The starting design was a 64-residue minibinder directed at a cyclic nucleotide-binding regulatory protein from Bacteroidota. All structures and binding outcomes described here are computational predictions, and none was measured in an experiment.

Target sequence: MFSDFHAYIQKNTRLNEGQIQLMLSTAVKRTLRKNEVLLHQGEICRHKAFVARGLLRGYRVTEDGTEHLIWFSSRYWWTLEPDSYHNQTPSDYIIDALEECDVILWTKDAFDELLARIPELKTFSDQLVSRNLSITRERVFQSLSATAEEKYDAFVKSHPEIFARVPLHMVASYLGVSRKTITRIRRAQLGR

Starting design: MFFAPFDFDSSSSSSSSSLTEEEIEEEIEFLQKILDRLKKNGNDRLYELLKVQLEFILFFWGKR

Folding the sequences together gives this model.
Amino acid sequence: MFSDFHAYIQKNTRLNEGQIQLMLSTAVKRTLRKNEVLLHQGEICRHKAFVARGLLRGYRVTEDGTEHLIWFSSRYWWTLEPDSYHNQTPSDYIIDALEECDVILWTKDAFDELLARIPELKTFSDQLVSRNLSITRERVFQSLSATAEEKYDAFVKSHPEIFARVPLHMVASYLGVSRKTITRIRRAQLGR
Amino acid sequence: MFFAPFDFDSSSSSSSSSLTEEEIEEEIEFLQKILDRLKKNGNDRLYELLKVQLEFILFFWGKR
């Protein structure tokens, strides 16, 4: 678990060994069973999580019991509920494990101290922001114009490893299209 | 196309150019305007997806 984080940081930053160990010194390891909840709806998100292994989802449940899936978090992703974490207010979302997960947790206070003590960690965070802004701009334009089939194809191409691990109804929920539509697209593509 | 907040497993992550702070501000302002338009138009699903993605970006940016 910590070795996965160590490899991740060495690949993506110039932090020295002492700085990596400083980060890990304030971290807590946690293993989640399949379906175990990391953050309940209405809870305050007190931790930032690094996913060393597994697959999690972020979703909310409306009063009629409908699940609205918003994001996935797989190996080497960071996950939290950002509005709740930043403001320390109740979360509108649930984070739970879709399979067995290994996660590394920092409290907000612990991670804020790391950012203050390790300037390169802040620089790394800024580089991630730049990359994700570029990706987000493209997603906005495609979301406004893309057909259901184009969204499905883009998802399967971009994250085949997630597509292989989740039931089709979750893909439908994530893409914001009906399960019937996704089933029709898949059948048409396979039936050639 | 993912609404996942950050992907660090890609070896091609270096292909994206770094934006200046001013460019980051401009992109965030643009996305905020789109978010406001989606809210006014009642596109609830796309509004929620973009809102969460933008919250992740703003949080990691940490400008304030």

The binder had a long N-terminal loop followed by two helices. The loop lay across the target's Trp77, Leu128, Arg139 and Tyr174, while helix 1 rested against the target helix bearing Leu133 and Arg137. Helix 2 covered a largely nonpolar target surface that included Ile70, Trp71, Leu80 and Pro82. Each candidate was made from the parent sequence, the best design up to that point, and compared with it.

## Candidate 1: F3Y, L19V, L50F and V52Y

In the binder's loop, Phe3 touched the target's Arg139 and Tyr174, and Leu19 touched Ser130 and Leu133. On helix 2, Leu50 met the target's Val140, and Val52 met Ile70, Trp71 and Tyr93. The set was disfavored by the calculation and discarded. No reliable complex emerged, and no single replacement could be blamed.

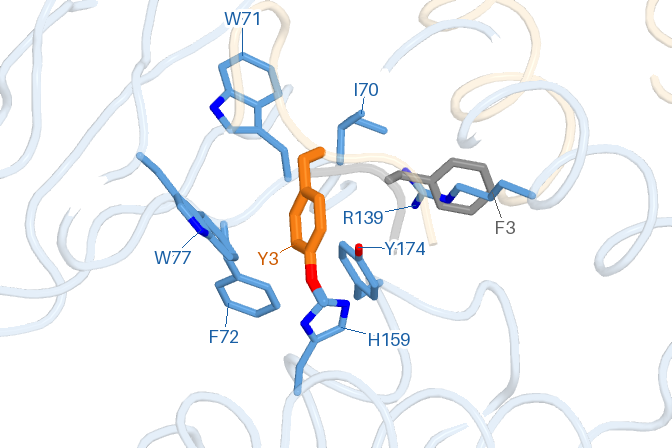
F3Y, with the old side chain in gray, the new one in orange and target residues, including Arg139 and Tyr174, in blue. These views use one predicted model apiece and draw its polar contacts as dashes; the text follows the consensus of the predictions, so the two can differ.

## Candidate 2: R45K

Arg45, on binder helix 2, hydrogen-bonded to the target backbone at Leu69, Ser173 and Tyr174. Predicted binding was improved, and this became the parent sequence. Lysine kept the first two bonds and packed against the target's Tyr174 and Gly176. Its compact charged tip may have fitted among the backbone carbonyls more easily than arginine's broad guanidinium group.

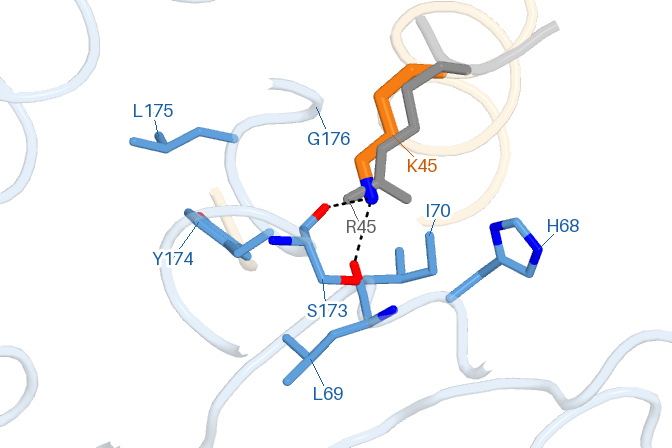
R45K beside target Leu69, Ser173, Tyr174 and Gly176.

## Candidate 3: F2L, L50V, F59Y and F60L

The binder's Phe2 lay against target Trp77 and His159, and Leu50 against Val140. Near the end of helix 2, Phe59 touched target Lys48, Leu80 and Tyr85, while Phe60 touched Trp78. The combination was predicted to be very harmful and was dropped. Its placement was uncertain; shrinking three hydrophobic side chains together may have sacrificed too much packing.

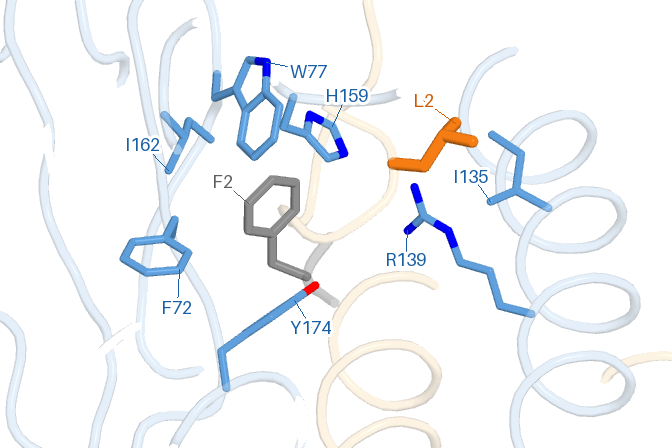
F2L, overlaid on the parent pose, near target Trp77, His159 and Tyr174.

## Candidate 4: V52W

Val52, midway along binder helix 2, nestled against the target's Ile70, Trp71 and Tyr93. The calculation strongly disfavored tryptophan, so valine stayed. The binder could not be placed with confidence, perhaps because the large indole ring lacked room among this parent's side chains.

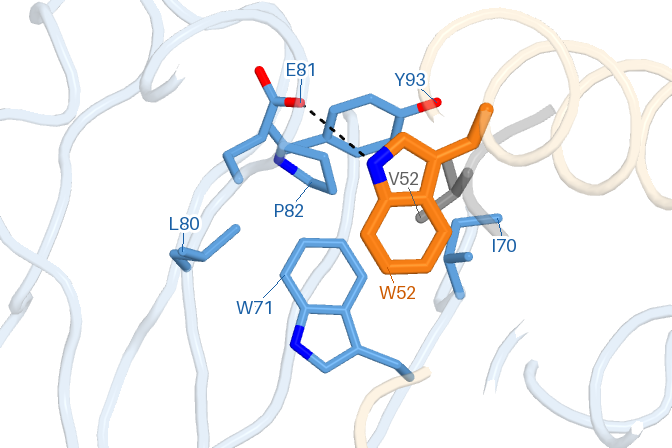
V52W among target Ile70, Trp71, Pro82 and Tyr93.

## Candidate 5: E27A

Glu27, on binder helix 1, packed against the target's Leu133 and Arg137 and formed a salt bridge with the arginine. Predicted binding was reduced, and the parent sequence stood. Alanine still touched both residues but could not pair with the charge, a plausible cost in this background. The binder's Ile24 also lost contact with target Val129.

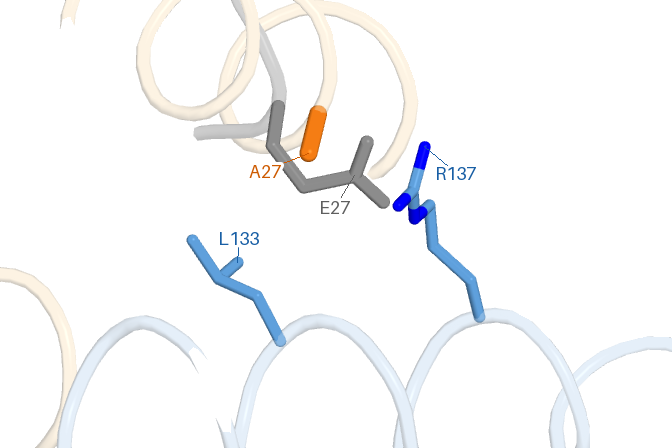
E27A next to target Leu133 and Arg137.

## Candidate 6: F6D, E48Q, F60Y and R64Y

The binder's Phe6 touched target Leu128, and Phe60 touched Trp78. Its Glu48 formed a salt bridge with target Arg60 and a hydrogen bond with Tyr93, while its terminal Arg64 grazed His86. Predicted binding fell sharply, and nothing was carried forward. With no dependable model, the cause stayed unresolved, although placing a charged aspartate against leucine was one possibility.

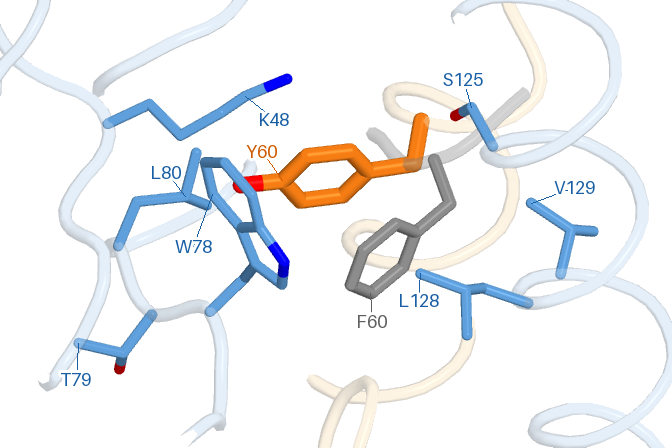
F60Y near target Trp78, Leu80 and Leu128.

## Candidate 7: F56L

Phe56, on binder helix 2, rested on the target's Trp71 and Pro82. Leucine was predicted to be highly harmful and was not kept. No convincing binding arrangement was found. Since both residues are hydrophobic, shape probably mattered: a short, branched side chain may have reached this surface poorly.

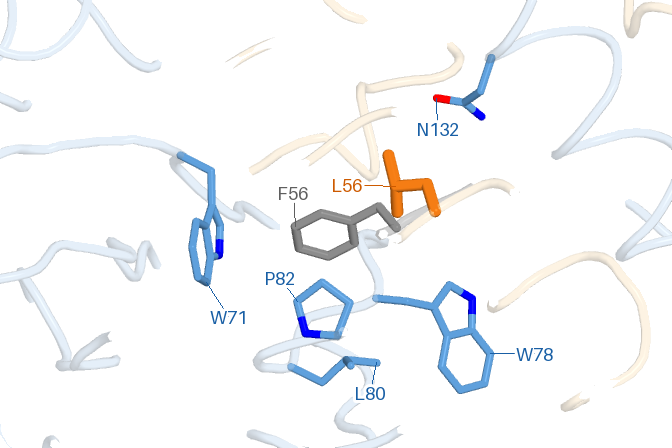
F56L, superimposed on the parent pose, with target Trp71, Leu80 and Pro82.

## Candidate 8: E27Y

Here tyrosine replaced the binder glutamate that lay on target Leu133 and paired with Arg137. This candidate was heavily disfavored by the calculation and set aside. Its position on the target was poorly defined. Alanine had also removed the charge, at a smaller cost, so the ring's bulk was a likely additional problem.

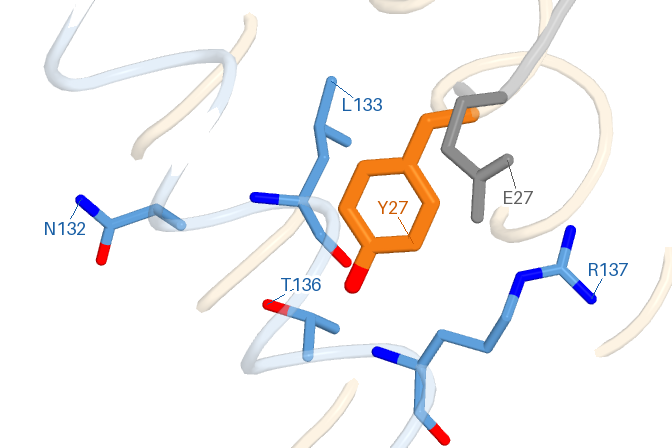
E27Y, laid over the parent pose, near target Leu133, Thr136 and Arg137.

## Candidate 9: E27V

Valine took the place of the same glutamate, beside target Leu133 and Arg137. Predicted binding was greatly reduced, and Glu27 remained. Again no trustworthy complex formed. Valine branches close to the backbone and suits helices less well than glutamate or alanine, which may explain the difference.

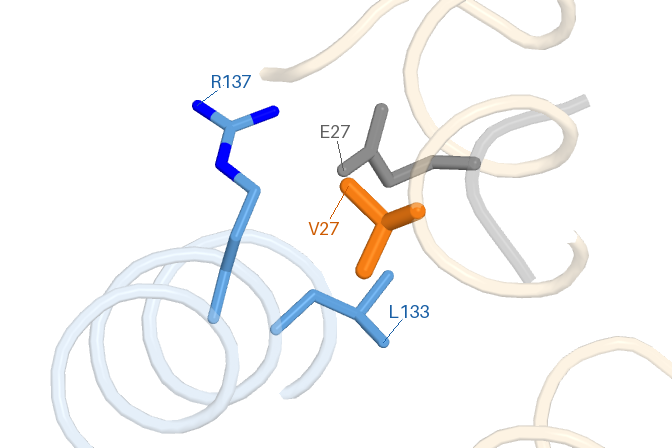
E27V alongside target Leu133 and Arg137.

## Candidate 10: F59V

The binder's Phe59 lay against the target's Lys48, Leu80 and Tyr85. Predicted binding was greatly improved, giving a new parent sequence. Valine kept the contacts with Leu80 and Tyr85, left Lys48 and gained Pro82. The smaller side chain may have let the end of helix 2 settle more comfortably on this nonpolar patch.

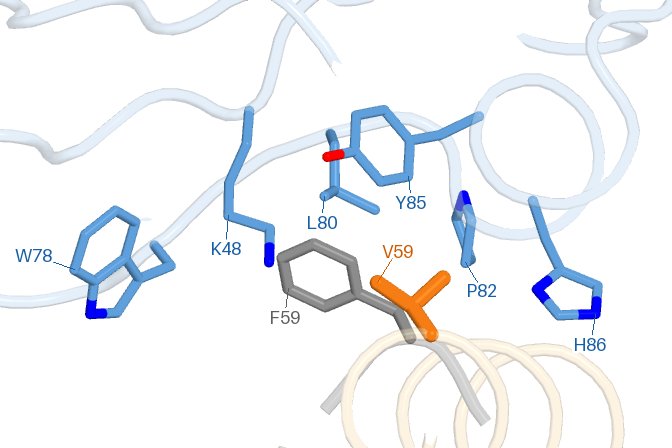
F59V with target Lys48, Leu80, Pro82 and Tyr85.

## Candidate 11: E27A

Alanine was introduced into the parent carrying Lys45 and Val59, where Glu27 still touched target Leu133 and paired with Arg137. This time it was predicted to be harmless, though without a gain it was not adopted. Packing on both target residues persisted. The altered fit of helix 2 may have made the salt bridge dispensable.

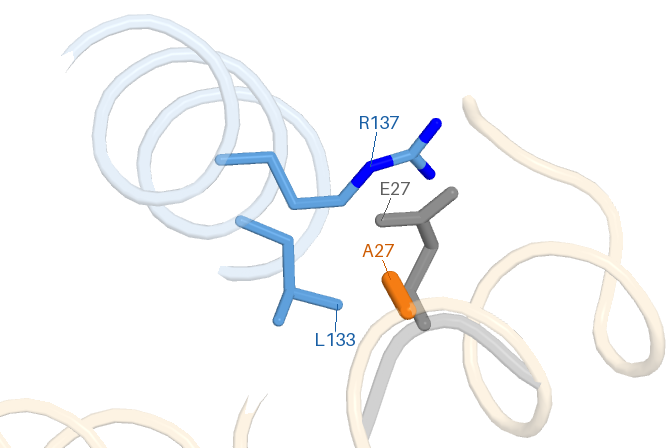
E27A facing target Leu133 and Arg137.

## Candidate 12: S18N

Ser18, in the binder's loop, only brushed the target's Gln127 and Ser130. Predicted binding was essentially unchanged, and serine was retained. Asparagine made the same glancing contacts, as might be expected for a polar exchange at the edge of an interface.

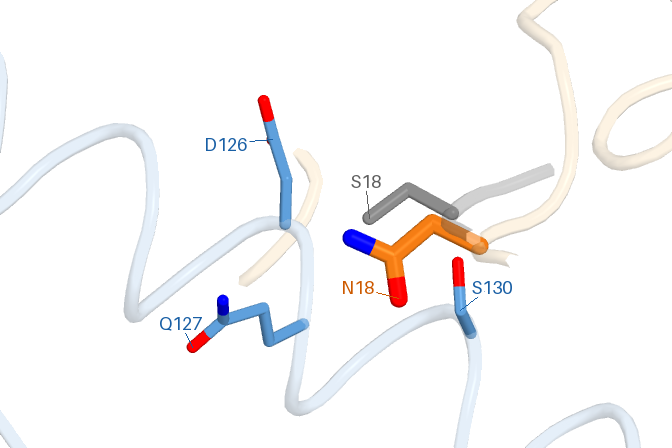
S18N near target Gln127 and Ser130.

## Candidate 13: A4F, I24V, V52W and F56M

The binder's Ala4 scarcely reached target Ile135 and Arg139, while Ile24 touched Val129 and Leu133. On helix 2, Val52 met target Ile70, Trp71 and Tyr93, and Phe56 now met Leu80 and Pro82. The calculation favored this set, which became the parent sequence.

Phe4 packed against the target's Arg139 and Val140, and Trp52 against Ile70, Trp71 and Pro82. Val24 and Met56 kept their predecessors' partners. Tryptophan had been strongly disfavored in candidate 4, so flexible Met56, one helical turn away, or the earlier F59V may have made room for it. The gain could not be assigned to any one replacement.

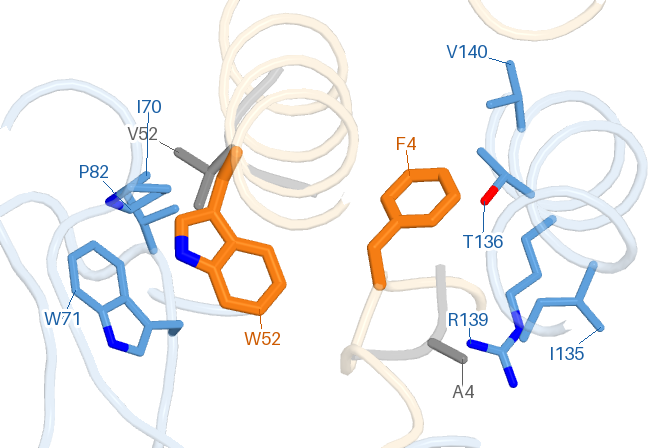
V52W and A4F with target Ile70, Trp71, Pro82, Arg139 and Val140.

## Candidate 14: S12W, S18Q, E55R and I57K

In the binder's loop, Ser12 grazed target Arg131, and Ser18 grazed Gln127 and Ser130. On helix 2, Glu55 sat near the target's like-charged Glu81 and Asp83, while Ile57 packed on Asn132 and Leu133. These replacements were predicted to be severely harmful together and were discarded.

Trp12 packed on target Arg131, Gln18 packed on Gln127, and Arg55 gained a salt bridge with Asp83. However, the binder shifted, and its Phe2 and Phe3 lost contacts. Placing the charge of Lys57 beside target Leu133 may have outweighed the new interactions, although that replacement was not tested alone.

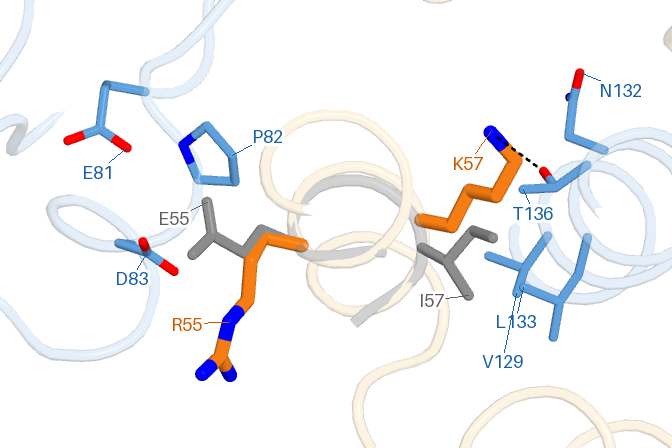
E55R and I57K near target Glu81, Asp83, Asn132 and Leu133.

## Candidate 15: S18D, E27S, F30E and E48N

The binder's Ser18 remained peripheral, its Glu27 paired with target Arg137, and its Phe30 packed against that arginine. Its Glu48 bonded to target Arg60 and Tyr93. Predicted binding was about the same, so the parent sequence was kept.

Asp18 stayed at the edge, Ser27 touched target Leu133, and Asn48 lost both polar bonds. Glu30 took over the salt bridge to Arg137, suggesting that either helix 1 position could supply the charge.

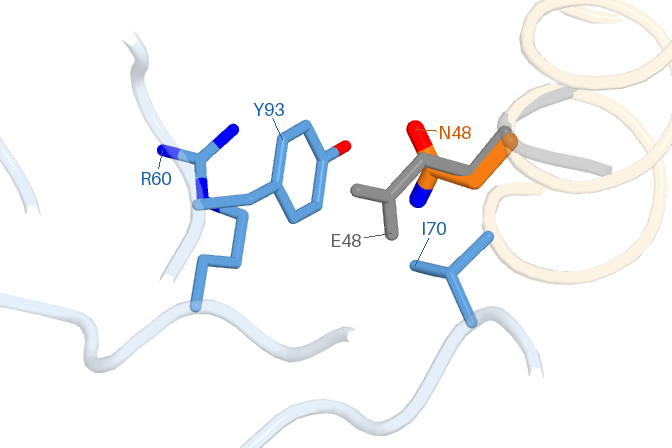
E48N beside target Arg60, Ile70 and Tyr93.

## The resulting design

Candidate 13 was the best design overall, carrying A4F, I24V, R45K, V52W, F56M and F59V. Its interface was modelled with confidence, and its predicted binding was much better than that of the starting design.

Final sequence: MFFFPFDFDSSSSSSSSSLTEEEVEEEIEFLQKILDRLKKNGNDKLYELLKWQLEMILVFWGKR

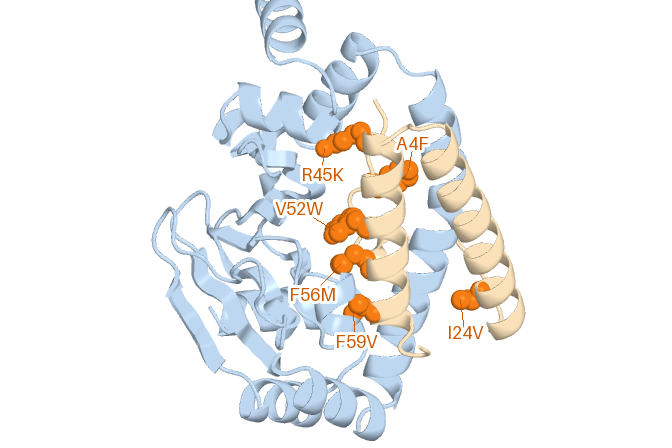
The whole final complex, with the target in pale blue, the binder in pale orange and side chains that differ from the start as orange spheres.

## What the predictions favored

The predictions favored a closely fitted hydrophobic face on binder helix 2. Valine at position 59 suited the target's Leu80, Pro82 and Tyr85, while Trp52 and Met56, accepted in combination, covered Ile70, Trp71, Leu80 and Pro82. Lysine was preferred to arginine at binder position 45, where it donated hydrogen bonds to the target backbone. The best design also spread aromatic loop residues over the target, including Phe4 on Arg139 and Val140, and kept the nonpolar Ile57 and Phe60 against target Leu133 and Trp78, respectively.

Salt bridges from binder positions 27 and 48 appeared dispensable in later backgrounds, and position 18 tolerated small polar residues. The calculations argued against tyrosine or valine at 27, leucine at 56, and tryptophan at 52 without accompanying changes nearby. A new salt bridge did not rescue a candidate that also put charge into a nonpolar contact.